The starting design is a nanobody that sits against its target, a conserved virulence factor B-like winged helix domain-containing protein, mainly through its CDR3 loop. None of these binders has been made or tested, so all structures and binding effects are predictions.

Target: MTLQQKILSHFATYDNFNPDDVVEVFGVSKTHAKSTLSRLKKKGKIEMESWGIWRVVEPQLHLTVVERKKEILEEQFELLARLNEQSDDPREIEDRIKLMIRLANQF

Starting nanobody: QLQLVESGGGLVQAGGSMRLSCAASRNIINYDLGWHRQAPGKQRELVAKIESGITNYADSVKGRFTISRDNTKNTVYLQMNSLKVEDTAVYYCAAMPRGDVWPYWGQGTQVTVSS

In silico complex, binder last:
């Protein structure tokens, strides 16, 4: 896990944290913690409650391009499954199952 | 690293005025700037700030206190008028570079308002 992922995962269950907590918990330099927290702030994944006091922005889904692509593919998989529940044509069912298998290989 | 040194504190009578200064060790043009205070037994609280040229004040000091800056002297000021006993506190200068997560703090200056 990257330091960004570690910060978000660890502090998501806390009301808030300060940047010194990052240094103490993960044993990283102040410089590394500063640059990482600044990137998280810029991405909107943490926000400042008061000077020097931060919180993880949760449960907001800040989807990256990769995460959005995966979400769309999962939605298409579910759609194909629902369409097969409504079909009584064995050929349509088989064709959609083949598509579902191809989608599942991309998860 | 940015160093901040407060000055101008001391003893003043209620109703009086006092000006605090905060000297920065380097250029502060791209910093958000603030004054905070901490009375005995209380949490540190924001008094005044400048963020992107916009000033904001705690309700308890509005109309009495004025924050300002002089970028050519790398100095932040807090003009305090109509002082009250409840303004008694250690006053801290604070600065945070835009995009940063760690504020820099001065060591504080005592302001005591006597009745």
């Amino acid at each position: 896990m990257t330091l960004q992922q570690k910060i978000l995962s660890h502090f998501a269950t806390y009301d808030n944290f300060n940047p010194d907590d990052v240094v103490e918990v993960f044993g990283v330099s102040k410089t590394h913690a500063k640059s990482t927290l600044s990137r998280l702030k810029k991405k909107g994944k943490i926000e400042m409650e008061s000077w020097g006091i931060w919180r993880v922005v949760e449960p907001q889904l800040h989807l990256t391009v990769v995460e959005r692509k995966k979400e769309i593919l999962e939605e298409q998989f579910e759609l194909l499954a629902r369409l097969n529940e409504q079909s009584d044509d064995p050929r349509e069912i088989e064709d959609r199952i083949k598509l579902m298998i191809r989608l599942a290989n991309q998860f | 690293q940015l160093q901040l040194v407060e000055s101008g504190g001391g003893l003043v009578q209620a109703g009086g005025s006092m000006r605090l200064s905060c000297a920065a060790s380097r250029n502060i043009i791209n910093y958000d700037l603030g004054w905070h205070r901490q009375a005995p037994g209380k949490q540190r609280e924001l008094v005044a700030k400048i963020e992107s040229g916009i000033t904001n004040y705690a309700d308890s000091v509005k109309g009495r206190f004025t924050i300002s800056r002089d970028n050519t002297k790398n100095t932040v000021y807090l003009q305090m008028n109509s002082l009250k006993v409840e303004d008694t506190a250690v006053y801290y200068c604070a600065a945070m570079p835009r995009g940063d997560v760690w504020p820099y703090w001065g060591q504080g200056t005592q302001v005591t308002v006597s009745s």

Numbering runs sequentially along each chain, without an antibody scheme. In the binder's CDR3, V101 nestles against target P19, L37 and W54, D100 pairs with target K34, and W102 lies across a patch that includes target D20 and K30. Binder D32, H36, A94, M96 and P103 surround the target's W51.

## V101I

What does a slightly larger side chain, V101I, do in CDR3?

Prediction: The mutant scores below the starting design. Valine has both hydrophobic contacts and a backbone hydrogen bond to target W54. Isoleucine yields no reliable pose, so the contacts cannot explain the drop.

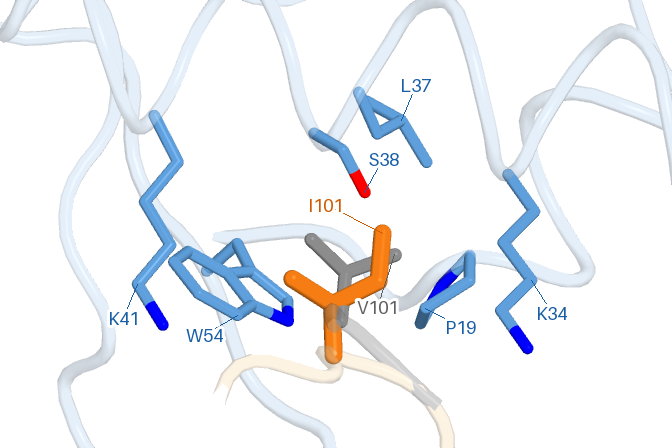
V101I beside target P19, L37 and W54, with the old side chain gray, the new one orange and target residues blue. Each close-up shows one of several predicted models, with close polar atoms joined by dashes; the description keeps to bonds found in a majority of the models.

## M96L

How does branched leucine compare with flexible methionine in the CDR3 edit M96L?

Prediction: Computed binding is about the same, and the starting design stays. Both residues touch target M48 and W51, although some neighboring contacts disappear, including binder V101's hydrogen bond to target W54.

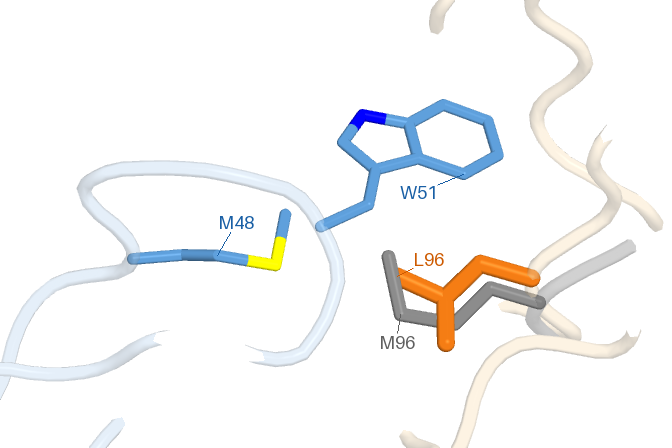
M96L beside target M48 and W51.

## W102E

What happens when W102E trades an aromatic ring in CDR3 for an acid?

Prediction: The edit is expected to enhance affinity greatly, and this mutant becomes the current lead. Tryptophan covers a broad patch and hydrogen bonds to target D20. Glutamate still touches target P19 and forms a salt bridge with target K30. That pairing probably outweighs both the lost packing and the nearby negative charge of D20.

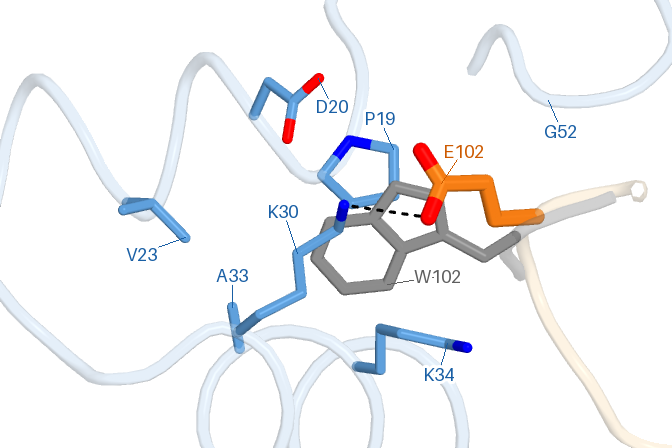
W102E among target P19, D20, K30 and K34.

## M96L and V101I

What do two conservative edits, M96L and V101I, do together?

Prediction: The pair is inferior to the current lead by the score. Leucine keeps methionine's partners and isoleucine adds target P19, but binder G99 loses its backbone hydrogen bond to target S38. This mutant alone cannot separate the two effects.

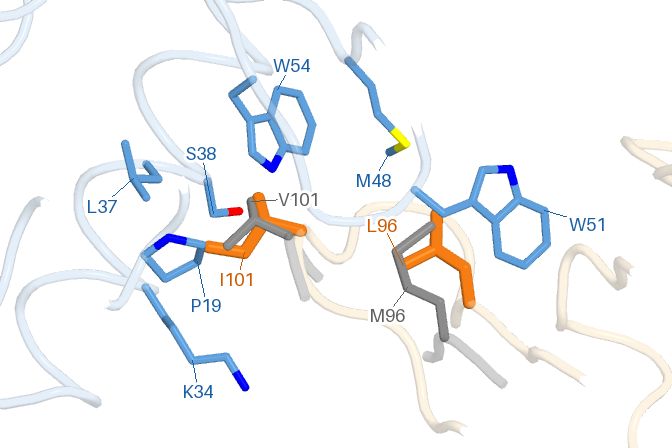
M96L and V101I with target P19, S38, M48, W51 and W54.

## D100Q

Does it matter if D100Q removes a negative charge from CDR3?

Prediction: Computed binding goes down. Aspartate forms a salt bridge with target K34, whereas neutral glutamine only grazes target K41 and W54. Losing the charge pair is the likely cause, though binder M96 also slips off target M48.

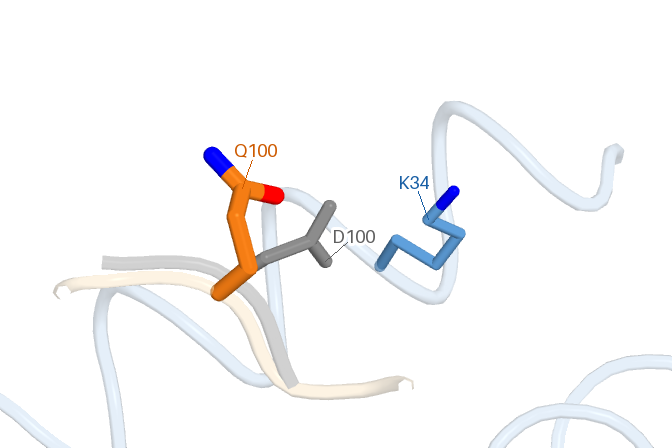
D100Q beside target K34.

## E102Y

How does an aromatic ring with a hydroxyl fare in E102Y?

Prediction: This mutant scores far below the current lead. It has no dependable pose, but tyrosine cannot reproduce glutamate's salt bridge with target K30, which plausibly accounts for the loss.

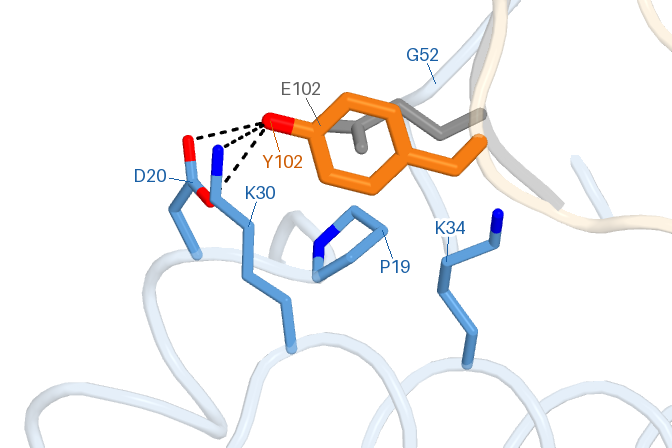
E102Y near target P19, D20 and K30.

## K49P

What follows when K49P puts a rigid proline into CDR2?

Prediction: Predicted binding is essentially unchanged, and the edit is not kept. Lysine rests against target W51, while proline has no consistent partner. Binder W105 also leaves W51, but binder E51 gains packing and a hydrogen bond there, perhaps compensating.

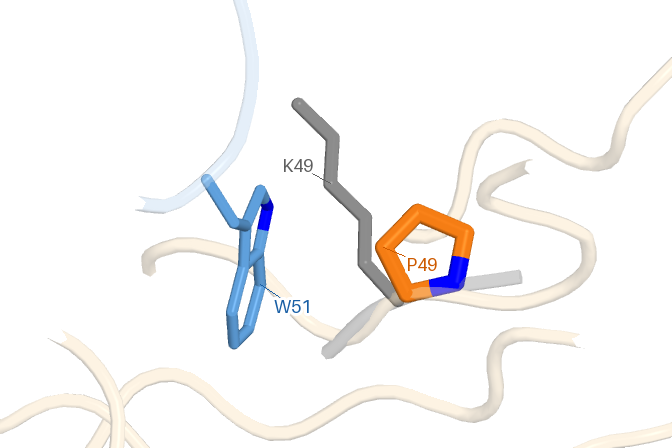
K49P near target W51.

## M96L with E102 in place

What does M96L do alone, now that the binder carries E102?

Prediction: The mutant scores about level with the current lead, which stays. Leucine meets target M48 and W51 just as methionine does, suggesting that either hydrophobic side chain serves.

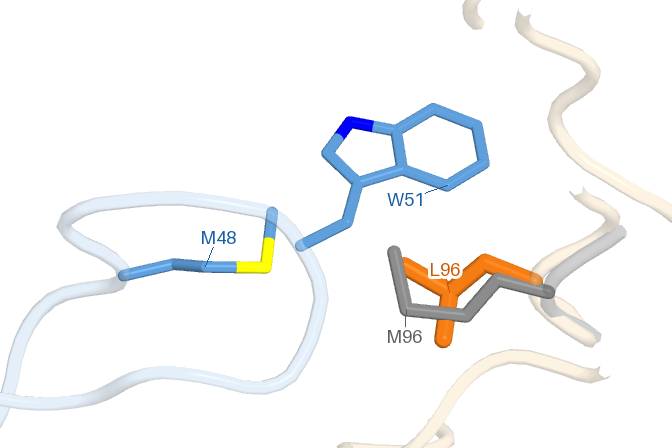
M96L next to target M48 and W51.

## V101I with E102 in place

And how does V101I fare alone in this background?

Prediction: It is expected to reduce affinity. Isoleucine keeps valine's contacts with target K34, L37, S38 and W54 and adds P19 and K41, so no lost contact explains the result. The site may simply fit valine's size better. This edit could also account for the earlier drop alongside M96L.

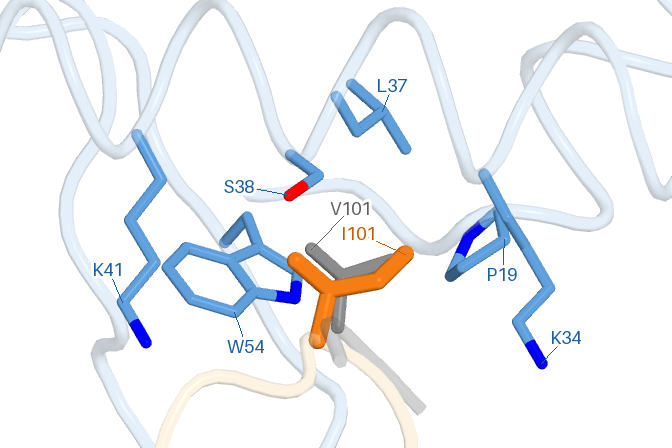
V101I among target P19, L37, K41 and W54.

## G34V

What if G34V gives a CDR1 glycine a side chain?

Prediction: Predicted binding is reduced. Glycine hardly reaches target W51, while valine rests against it. The added contact does not explain the decline, though valine may crowd the ring or strain the binder's backbone.

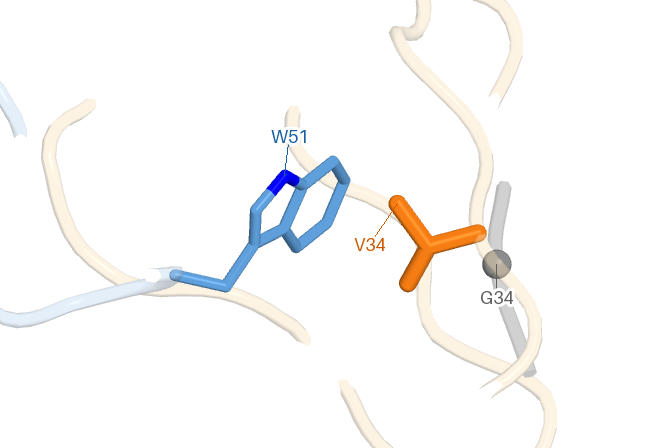
G34V beside target W51.

## D32L and G34V

How does CDR1 respond to two hydrophobic edits, D32L and G34V?

Prediction: Computed binding goes down sharply. Both original residues face target W51, and the mutant cannot be placed with confidence. G34V is unfavorable alone, but leucine's share of this larger loss is unknown.

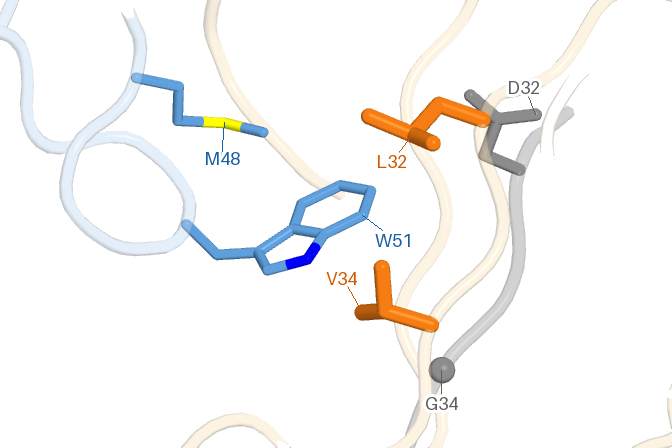
D32L and G34V near target M48 and W51.

## D32M

What about D32M, which swaps the CDR1 aspartate for methionine?

Prediction: The mutant scores above the current lead and replaces it. Both residues touch target W51, and binder framework residue L46 now joins them. A flexible, nonpolar side chain probably suits the tryptophan ring better than a charged one.

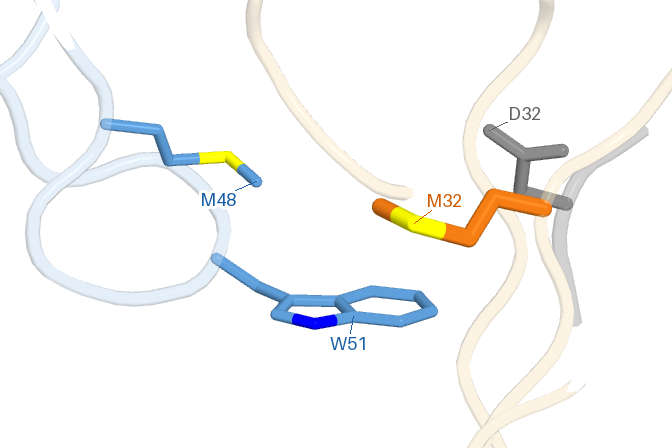
D32M with target M48 and W51.

## V101H

What does a polar ring do in CDR3 with V101H?

Prediction: By the score, this mutant is far inferior to the current lead. No convincing pose emerges. Histidine may be too bulky and polar for valine's place against target L37 and W54.

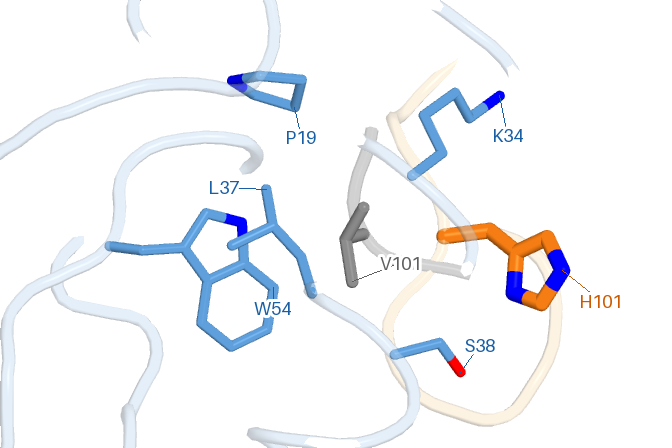
V101H laid onto the earlier design's pose, near target K34, L37, S38 and W54.

## M96L and G99D

What comes of combining M96L with a new CDR3 acid, G99D?

Prediction: Predicted binding is improved, and both edits enter the current lead. Leucine keeps the contacts with target M48 and W51. Aspartate preserves glycine's backbone hydrogen bond to target S38 and adds a salt bridge with target K42, while binder R98 gains a backbone hydrogen bond to target K41. The new charge pair is a plausible explanation, since M96L was neutral earlier, but G99D is not tried alone and the gain belongs to the combination.

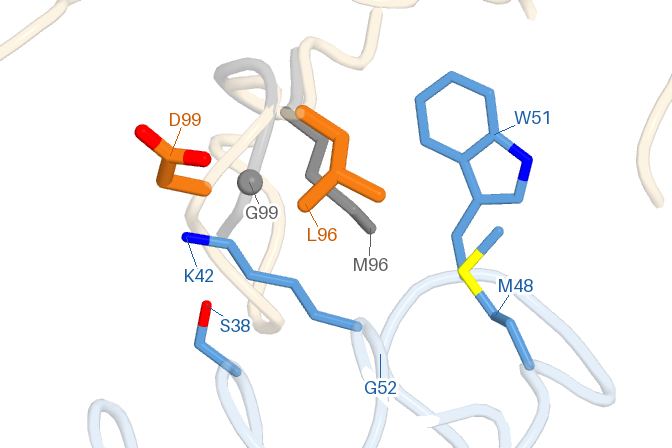
M96L and G99D with target S38, K42, M48 and W51.

## E102L and P103H

How do the neighboring CDR3 edits E102L and P103H fare?

Prediction: Together they are expected to reduce affinity greatly. They remove the acid that pairs with target K30 and the proline that lies against target W51 and G52. Either loss could matter, and there is no trustworthy pose to inspect.

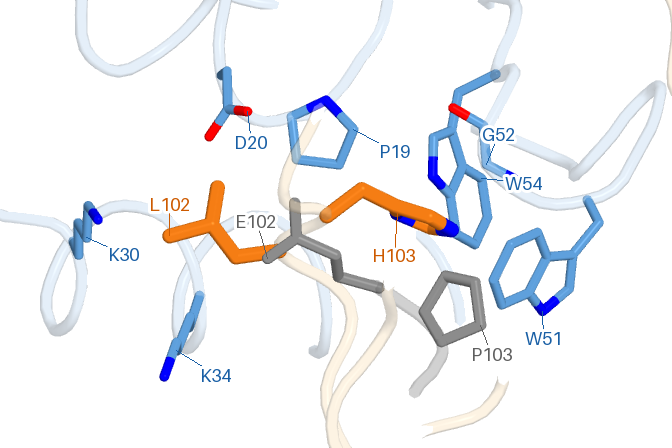
E102L and P103H near target P19, K30, W51 and G52.

## V101N

What happens with V101N, which brings in a polar side chain close to valine's size?

Prediction: The mutant scores far below the current lead. Its placement is uncertain, but an amide is probably a poor substitute for valine's hydrophobic contact with target L37 and W54.

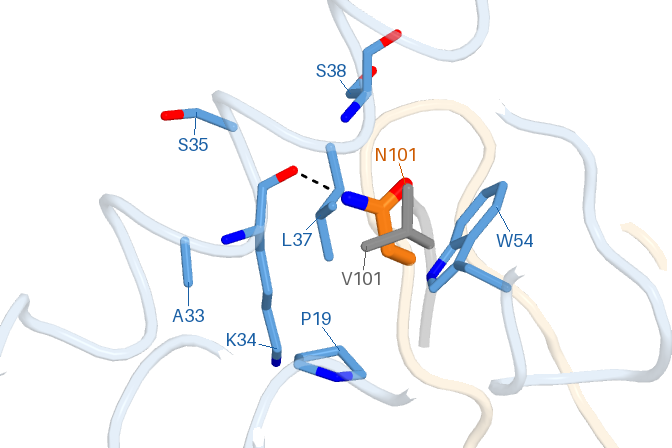
V101N among target K34, L37, S38 and W54.

## What the target wants

The best design carries D32M, M96L, G99D and W102E. It scores far above the start, and its interface is predicted with moderate confidence.

Final nanobody: QLQLVESGGGLVQAGGSMRLSCAASRNIINYMLGWHRQAPGKQRELVAKIESGITNYADSVKGRFTISRDNTKNTVYLQMNSLKVEDTAVYYCAALPRDDVEPYWGQGTQVTVSS

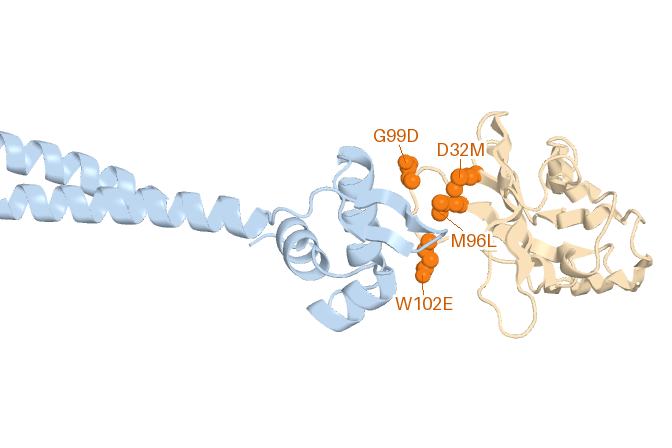
The whole final complex, with the target pale blue, the binder pale orange and side chains that differ from the start as orange spheres.

The predictions favor an acidic CDR3 facing the target's helical lysines, with binder D99, D100 and E102 paired to target K42, K34 and K30, respectively. Amid these acids, they favor a small hydrophobic valine at binder position 101. Around target W51, the preferred binder residues are methionine at 32, glycine at 34 and either leucine or methionine at 96, with P103 retained beside the ring.

The same predictions argue against uncharged residues at binder positions 100 and 102, larger or polar ones at 101, and valine at 34. On this surface, they favor matched charges and well-sized side chains over extra contact alone.